Biochemist: This site on a bacterial acyl carrier protein mixes exposed hydrophobic side chains with many carboxylates. How does an antibody Fv cover the former without burying the latter unpaired?

The target is MADKLTRDTLKAHLFEVFQKHAQGKVTVTESSHITGDLGVDSLAVMEIVAELEDRYDMSFPDEELPKIRTVGDVIATLAKRLEADGRLA

The starting Fv is VH: EVQLVQSGAEVKKPGESLRISCKGSGYTFSRYSIEWVRQMPGKGLEWMGDISLRDLEKNYSPSFQGHVTISADKSISTAYLQWSSLKASDTAMYYCARAPRMSSYIITYWGQGTLVTVSS VL: DIVMTQTPLSLPVTPGEPASISCKSSQSLFDEEENKNYLTWYLQKPGQSPQLLIYWASNRVSGVPDRFSGSGSGTDFTLKISRVEAEDVGVYYCQNSLTTPITFGQGTKLEIK

Backbone model:
């Protein structure tokens, strides 16, 4: 239990990460469009993906990256990968 | 914040050996590649090669293959560029650099450069 | 190897005037799978390390002024500065970011005349 991540802990962390990169006075939500609502450009997305790969010791498949449009998409993809590895509570 | 800090300037003579360093901080060094770029005095940028710190695989530009050695020590977050026998034509500024992600060649982070001067 | 050719190599500009730099690659930089042109632009200001300006041919990095714009596809690319300012002086490089060996254009030295 203490060694497993939850969807809520992933959500909290990703909100912090995207809030740090967001342009202007916007509040991050799961439905936030990464580029359209938050102004996060594709270079910043690459850096965020690399940060998550580092933090969670995992790799995003290249074919999944084009499918990511919202903050919720990133959370779902990350949760799916961690669940497959038995690392999600 | 991501930082790449390079070793200091070097003044050497032809035939001497040299190893210069690039220390990464503010990120997990072993999950990225380090690029090396040469800039001869008054000239443009030339990619020399890279090393993937994940598996220590190296890629050299054909122009530099066999002329320099790229290596790394993960335990101290440091990459190296090394010559066994310097030539006057090795006089240049040498940059280490990093992309935002392993599979990218868009270079977002540059070291401050190491000036190597080789003269008799 | 993909050869990158920049023109002009020297670009004196009156402050407030536009500037345009051409970059041509010997092979297409377009990746059909990703639908992107892997052409990158850098500026090296005097005495400094290079800094990233534009990636994927036309995407400005956050913090780069909107007077900088990139365009083009395939083998022909252009960097434009709508109104040159004193802080824009330096050497501009285009880069093949598609495949190794990574190659740069020769550089375009932008100067205030």

Structural biologist: Every structure and outcome here is a computed prediction, untested by experiment. Numbering is sequential along each chain, with H: for heavy, L: for light and no prefix for the target. Each step is compared with the baseline, the best design so far.

Biochemist: What does H:R31F/H:R101S do?

Structural biologist: H:R31, in CDR-H1, forms a salt bridge with D57. H:R101, in CDR-H3, pairs with E53 and D62. Predicted binding is far weaker. No reliable pose emerges, probably because those acids lose their partners, though the two mutations cannot be separated.

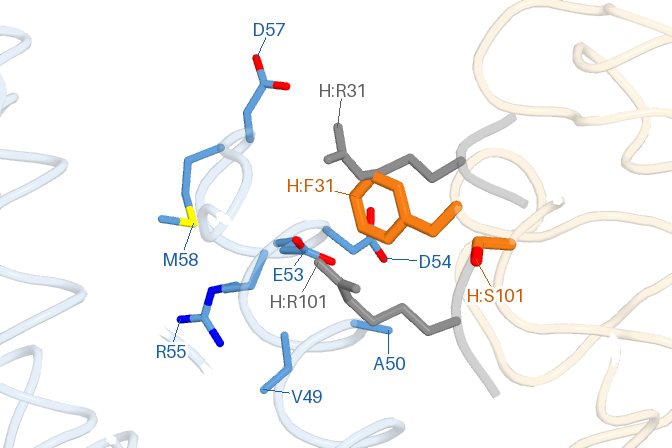
H:R31F/H:R101S overlaid on the earlier pose near E53 and D57, with old side chains gray, new ones orange and target residues blue. In every panel, a dashed line is a polar contact in that particular model; the text follows the consensus of the predictions, so the two can differ.

Biochemist: And H:Y32R/L:E34L?

Structural biologist: H:Y32 rests against A50, while L:E34, in CDR-L1, grazes P66. The pair is expected to enhance affinity and becomes the baseline. H:R32 and H:R98 both form salt bridges with E47, and L:L34 packs against D62. Adding a cation and removing an anion plausibly suits this acidic surface.

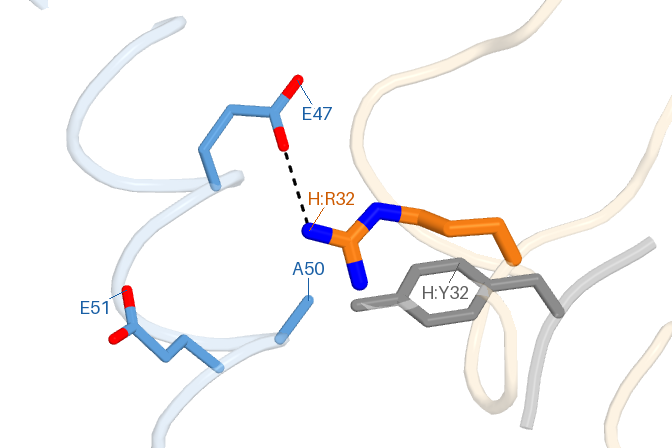
H:Y32R beside E47, A50 and E51.

Biochemist: What about H:P100R, in CDR-H3?

Structural biologist: The proline lies against M46 and E47. The variant is far less likely to bind, by the model. It has no dependable pose; perhaps the loop needs proline's compact, rigid ring.

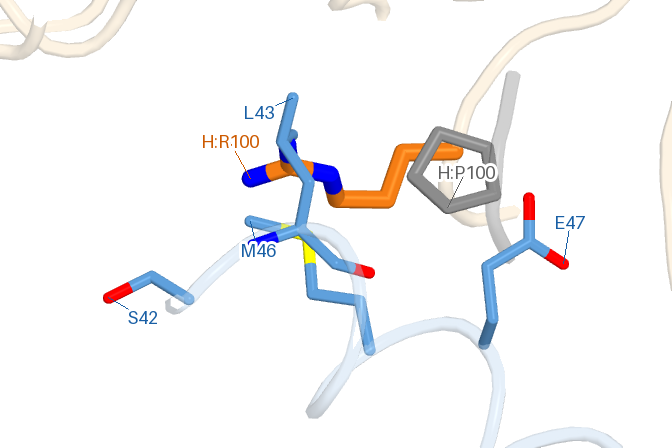
H:P100R overlaid on the earlier pose near L43, M46 and E47.

Biochemist: How does H:S104T fare?

Structural biologist: This CDR-H3 serine only brushes M46. Predicted binding is stronger, so the mutation is kept. Threonine contacts M46 just as lightly, but H:R31 regains a hydrogen bond to the M58 backbone. The branched side chain may steady the loop.

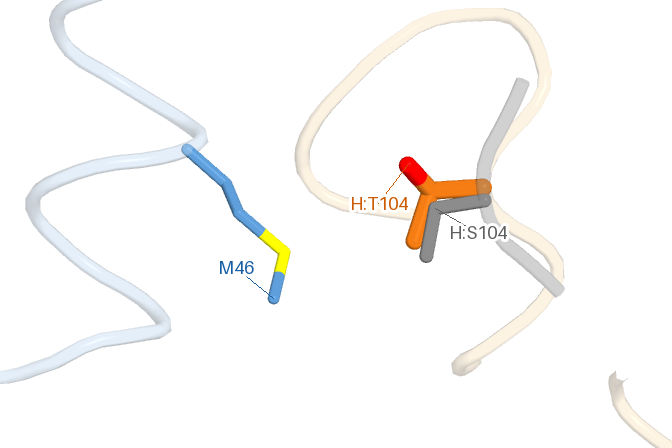
H:S104T beside M46.

Biochemist: Next, H:T28S/H:P100I?

Structural biologist: H:T28, in CDR-H1, skims D54, and H:P100 sits on M46 and E47. This design is inferior by the score. Serine still skims D54 and isoleucine adds L43, but the salt bridge between H:R32 and E47 disappears, possibly outweighing the extra packing.

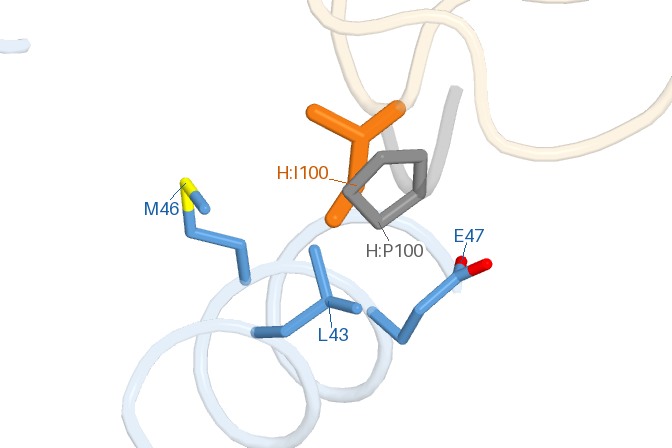
H:P100I with L43, M46 and E47.

Biochemist: What happens with H:M102F?

Structural biologist: This CDR-H3 methionine has no lasting target contact. The mutation is expected to reduce affinity. Phenylalanine finds no partner either, while H:R101 leaves M46 and L:L34 shifts from D62 to P66, suggesting an indirect disturbance.

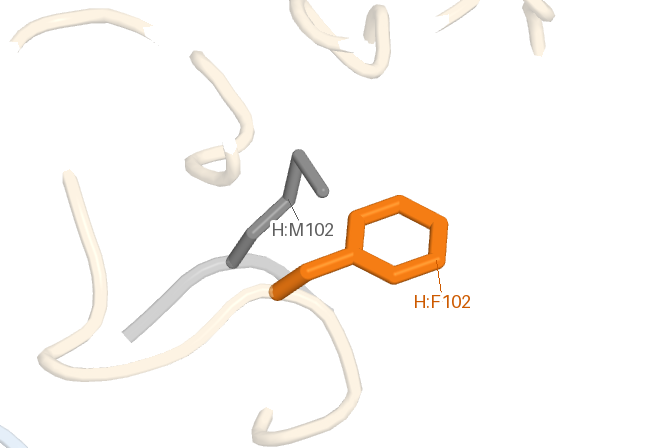
H:M102F, with no target residue close enough to draw.

Biochemist: And H:P100I alone?

Structural biologist: Again it replaces the proline against M46 and E47, and predicted binding is weaker. Isoleucine reaches L43, but H:R101 loses M46. Proline may hold the neighbouring arginine in position.

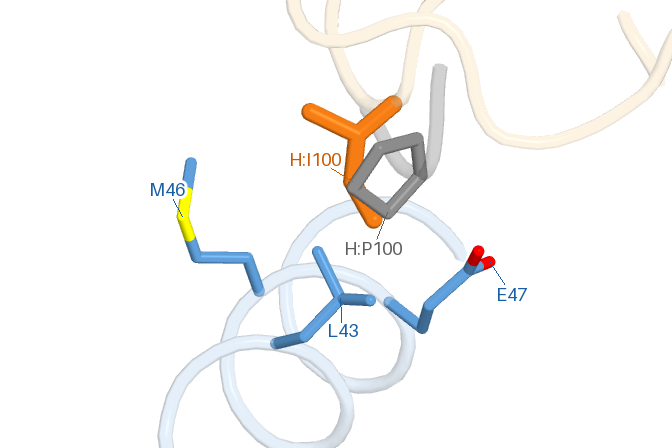
H:P100I beside L43, M46 and E47.

Biochemist: What about H:R54K/H:P100L?

Structural biologist: H:R54, in CDR-H2, lightly touches D57, and H:P100 covers M46 and E47. By the score, the pair is far inferior. Lysine makes no persistent contact, leucine adds L43, and H:R101 slips off M46 and V49. That fits a shaping role for proline, although the lysine may contribute.

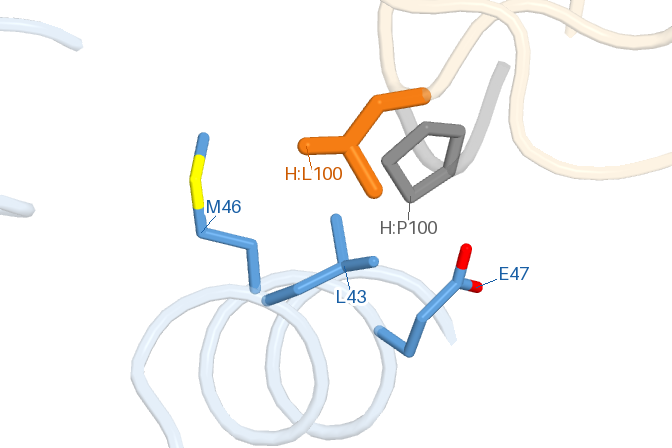
H:P100L near L43, M46 and E47, with the old binder overlaid on the new pose.

Biochemist: How about H:R32P/L:S62N?

Structural biologist: H:R32 pairs with E47 and packs on A50; L:S62, in CDR-L2, grazes D41. The model makes binding much less likely. Asparagine still grazes D41, but proline loses both contacts and may distort CDR-H1.

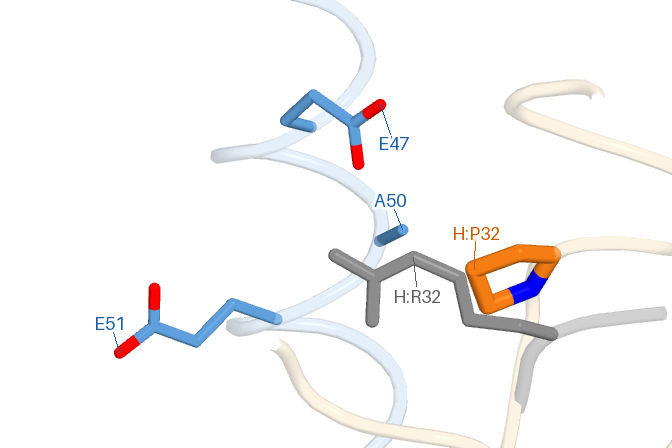
H:R32P near E47, A50 and E51.

Biochemist: What comes of H:T28R/H:T104N?

Structural biologist: The threonines make glancing contacts with D54 and M46, respectively. Expected affinity is greatly reduced. Arginine approaches E47, E51 and D54 without forming a salt bridge, and both position H:104 and H:R101 lose M46. The added charge apparently cannot offset a rearranged CDR-H3, though either mutation could be responsible.

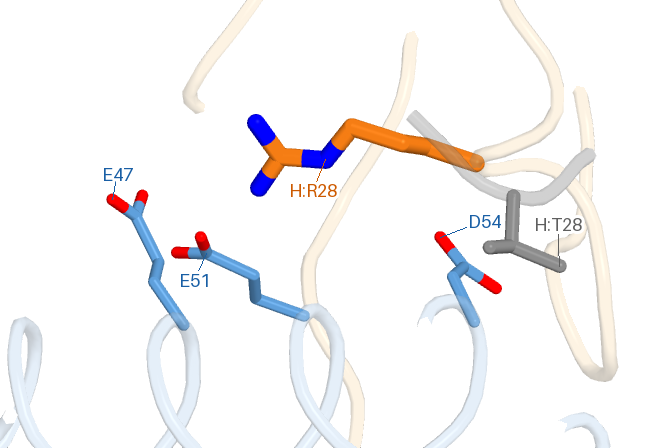
H:T28R near E47, E51 and D54, with the old binder overlaid on the new pose.

Biochemist: What does the reversion H:R32Y do?

Structural biologist: It removes the arginine touching E47 and A50. Predicted binding is weaker. Tyrosine keeps A50, and H:Y109 gains a hydrogen bond to E47, which seems not to replace the salt bridge in this background.

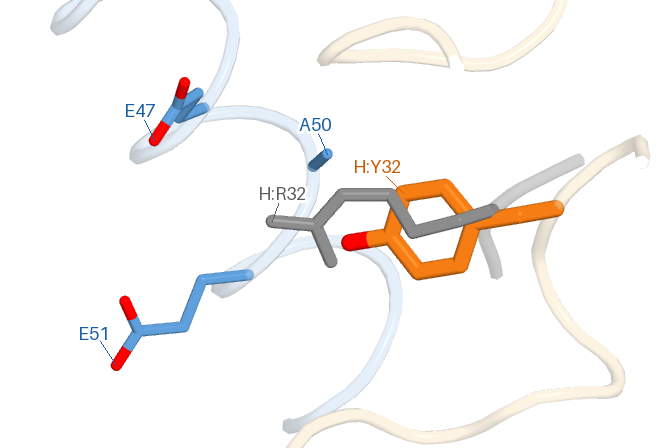
H:R32Y beside E47, A50 and E51.

Biochemist: And H:S30E/H:R31K?

Structural biologist: H:S30 hydrogen-bonds to D54, while H:R31 pairs with D57 and bonds to the E53 and M58 backbones. The variant is far inferior by the score. Lysine keeps the salt bridge but neither backbone bond, and glutamate loses D54. Charge repulsion and the loss of arginine's multiple donors could both matter.

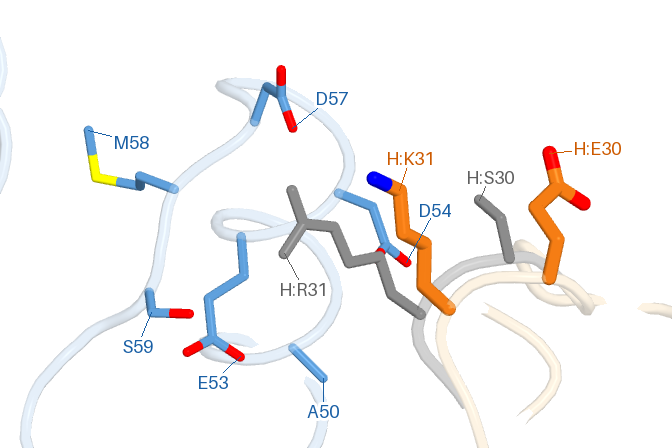
H:S30E/H:R31K near E53, D54, D57 and M58.

Biochemist: What about H:T28S by itself?

Structural biologist: Threonine is at the fringe of D54. Predicted binding is essentially unchanged, and the baseline stays. Serine settles against D54, so the methyl seems dispensable. This also points to isoleucine as the liability in H:T28S/H:P100I.

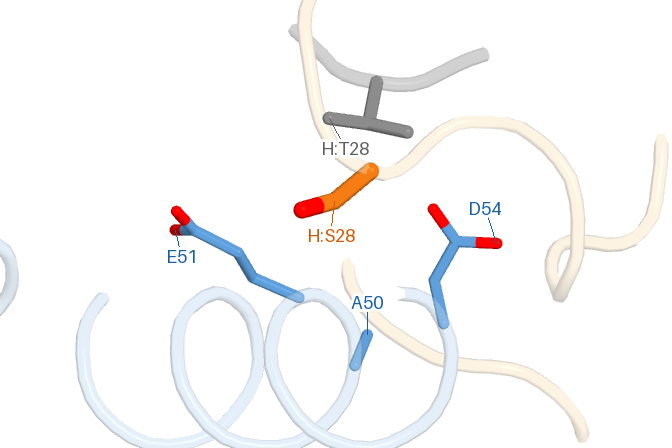
H:T28S near A50, E51 and D54.

Biochemist: How does H:R101P/H:T104V/L:Y55W fare?

Structural biologist: H:R101 spans M46, V49 and A50, pairs with E53 and D62, and bonds to the F60 backbone. H:T104 brushes M46, and framework residue L:Y55 covers S42 and L43. Binding is much less likely, by the model. No credible pose remains. Losing the arginine's network is my main suspect, but nothing isolates it.

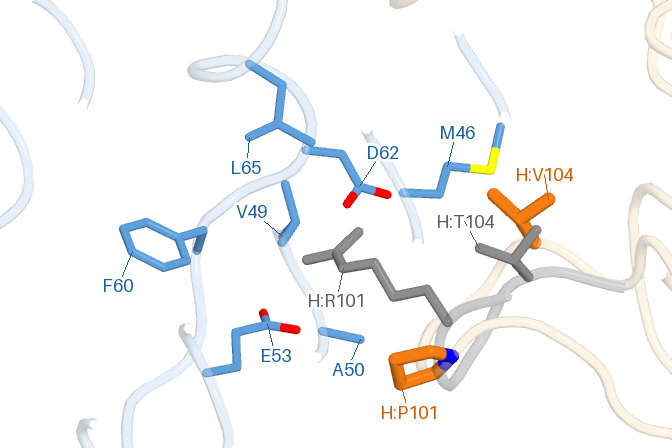
H:R101P/H:T104V overlaid on the earlier pose near M46, E53, F60 and D62.

Biochemist: And H:R32Y/L:D31S/L:Y38L?

Structural biologist: H:R32 engages E47 and A50, while neither CDR-L1 residue steadily touches the target. The combination is expected to enhance affinity and becomes the baseline. Tyrosine now hydrogen-bonds to E47 and retains A50. H:R31 shifts toward A50 and E51, forming a salt bridge with D54 and losing its backbone bonds. Since H:R32Y alone is unfavorable, the light-chain mutations presumably matter, although the new residues make no steady contact. Removing an aspartate may ease long-range repulsion.

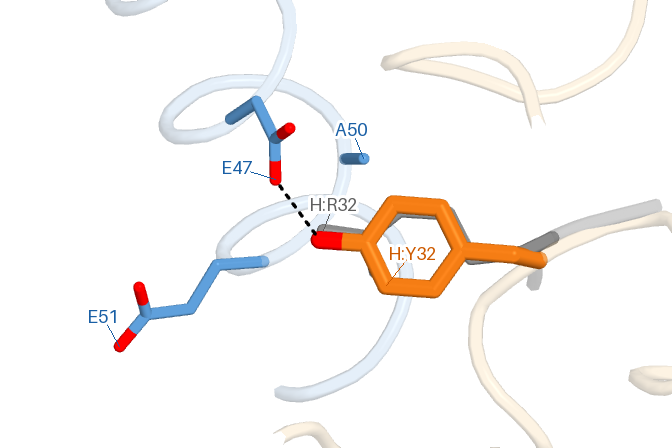
H:R32Y with E47, A50 and E51.

Biochemist: What about H:P100I/H:M102F/L:T99E?

Structural biologist: H:P100 rests on M46 and E47; H:M102 and L:T99, in CDR-L3, lack stable contacts. Predicted binding is far weaker. Isoleucine adds L43, phenylalanine grazes E53 and S59, and glutamate finds no partner, while H:Y32 loses its E47 bond. Both heavy-chain mutations are unfavorable singly, and added negative charge may compound them.

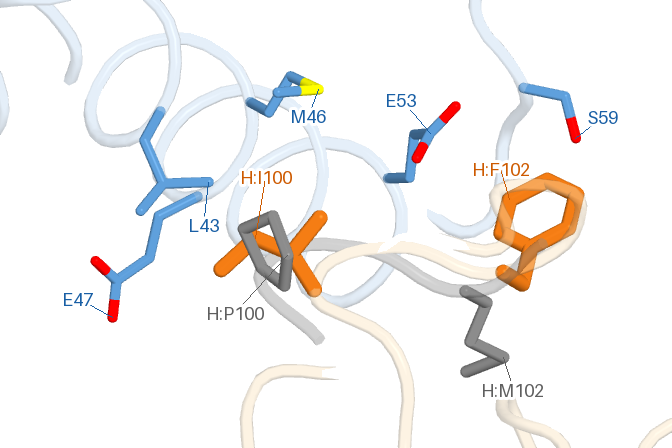
H:P100I/H:M102F near L43, M46, E47, E53 and S59.

Biochemist: Which design is best overall?

Structural biologist: The one carrying H:S104T/L:D31S/L:E34L/L:Y38L, with tyrosine restored at H:32. It is far superior to the start by the score, and its interface is confidently predicted.

Its sequence is VH: EVQLVQSGAEVKKPGESLRISCKGSGYTFSRYSIEWVRQMPGKGLEWMGDISLRDLEKNYSPSFQGHVTISADKSISTAYLQWSSLKASDTAMYYCARAPRMSTYIITYWGQGTLVTVSS VL: DIVMTQTPLSLPVTPGEPASISCKSSQSLFSEELNKNLLTWYLQKPGQSPQLLIYWASNRVSGVPDRFSGSGSGTDFTLKISRVEAEDVGVYYCQNSLTTPITFGQGTKLEIK

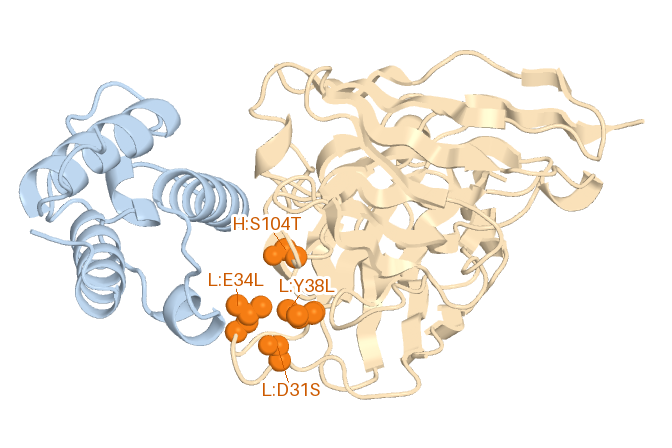
The whole final complex, target pale blue and binder pale orange, with side chains that differ from the start as orange spheres.

Biochemist: So what does this target want from a binder?

Structural biologist: The predictions favor arginines placed to meet its acids: H:R101 at E53 and D62, H:R31 at D54, H:R54 at D57 and H:R98 at E47. Position H:32 suits a side chain that can donate a hydrogen bond to E47, arginine or tyrosine depending on the background.

Around L43 and M46, they favor hydrophobic and aromatic cover from H:P100, H:I106, L:Y55, L:W56 and L:V61, with L:L34 against D62 and L65. Threonine is preferred to serine at H:104, and designs with fewer CDR-L1 acids fare better, although those mutations are never isolated.

They argue against replacing the proline at H:100, even for extra packing, and against phenylalanine at H:102. Combinations that remove H:R31 or H:R101, add glutamate, or put proline at H:32 also fare poorly. Extra positive charge is no remedy in itself: it appears to help where it reaches a carboxylate without upsetting the loops.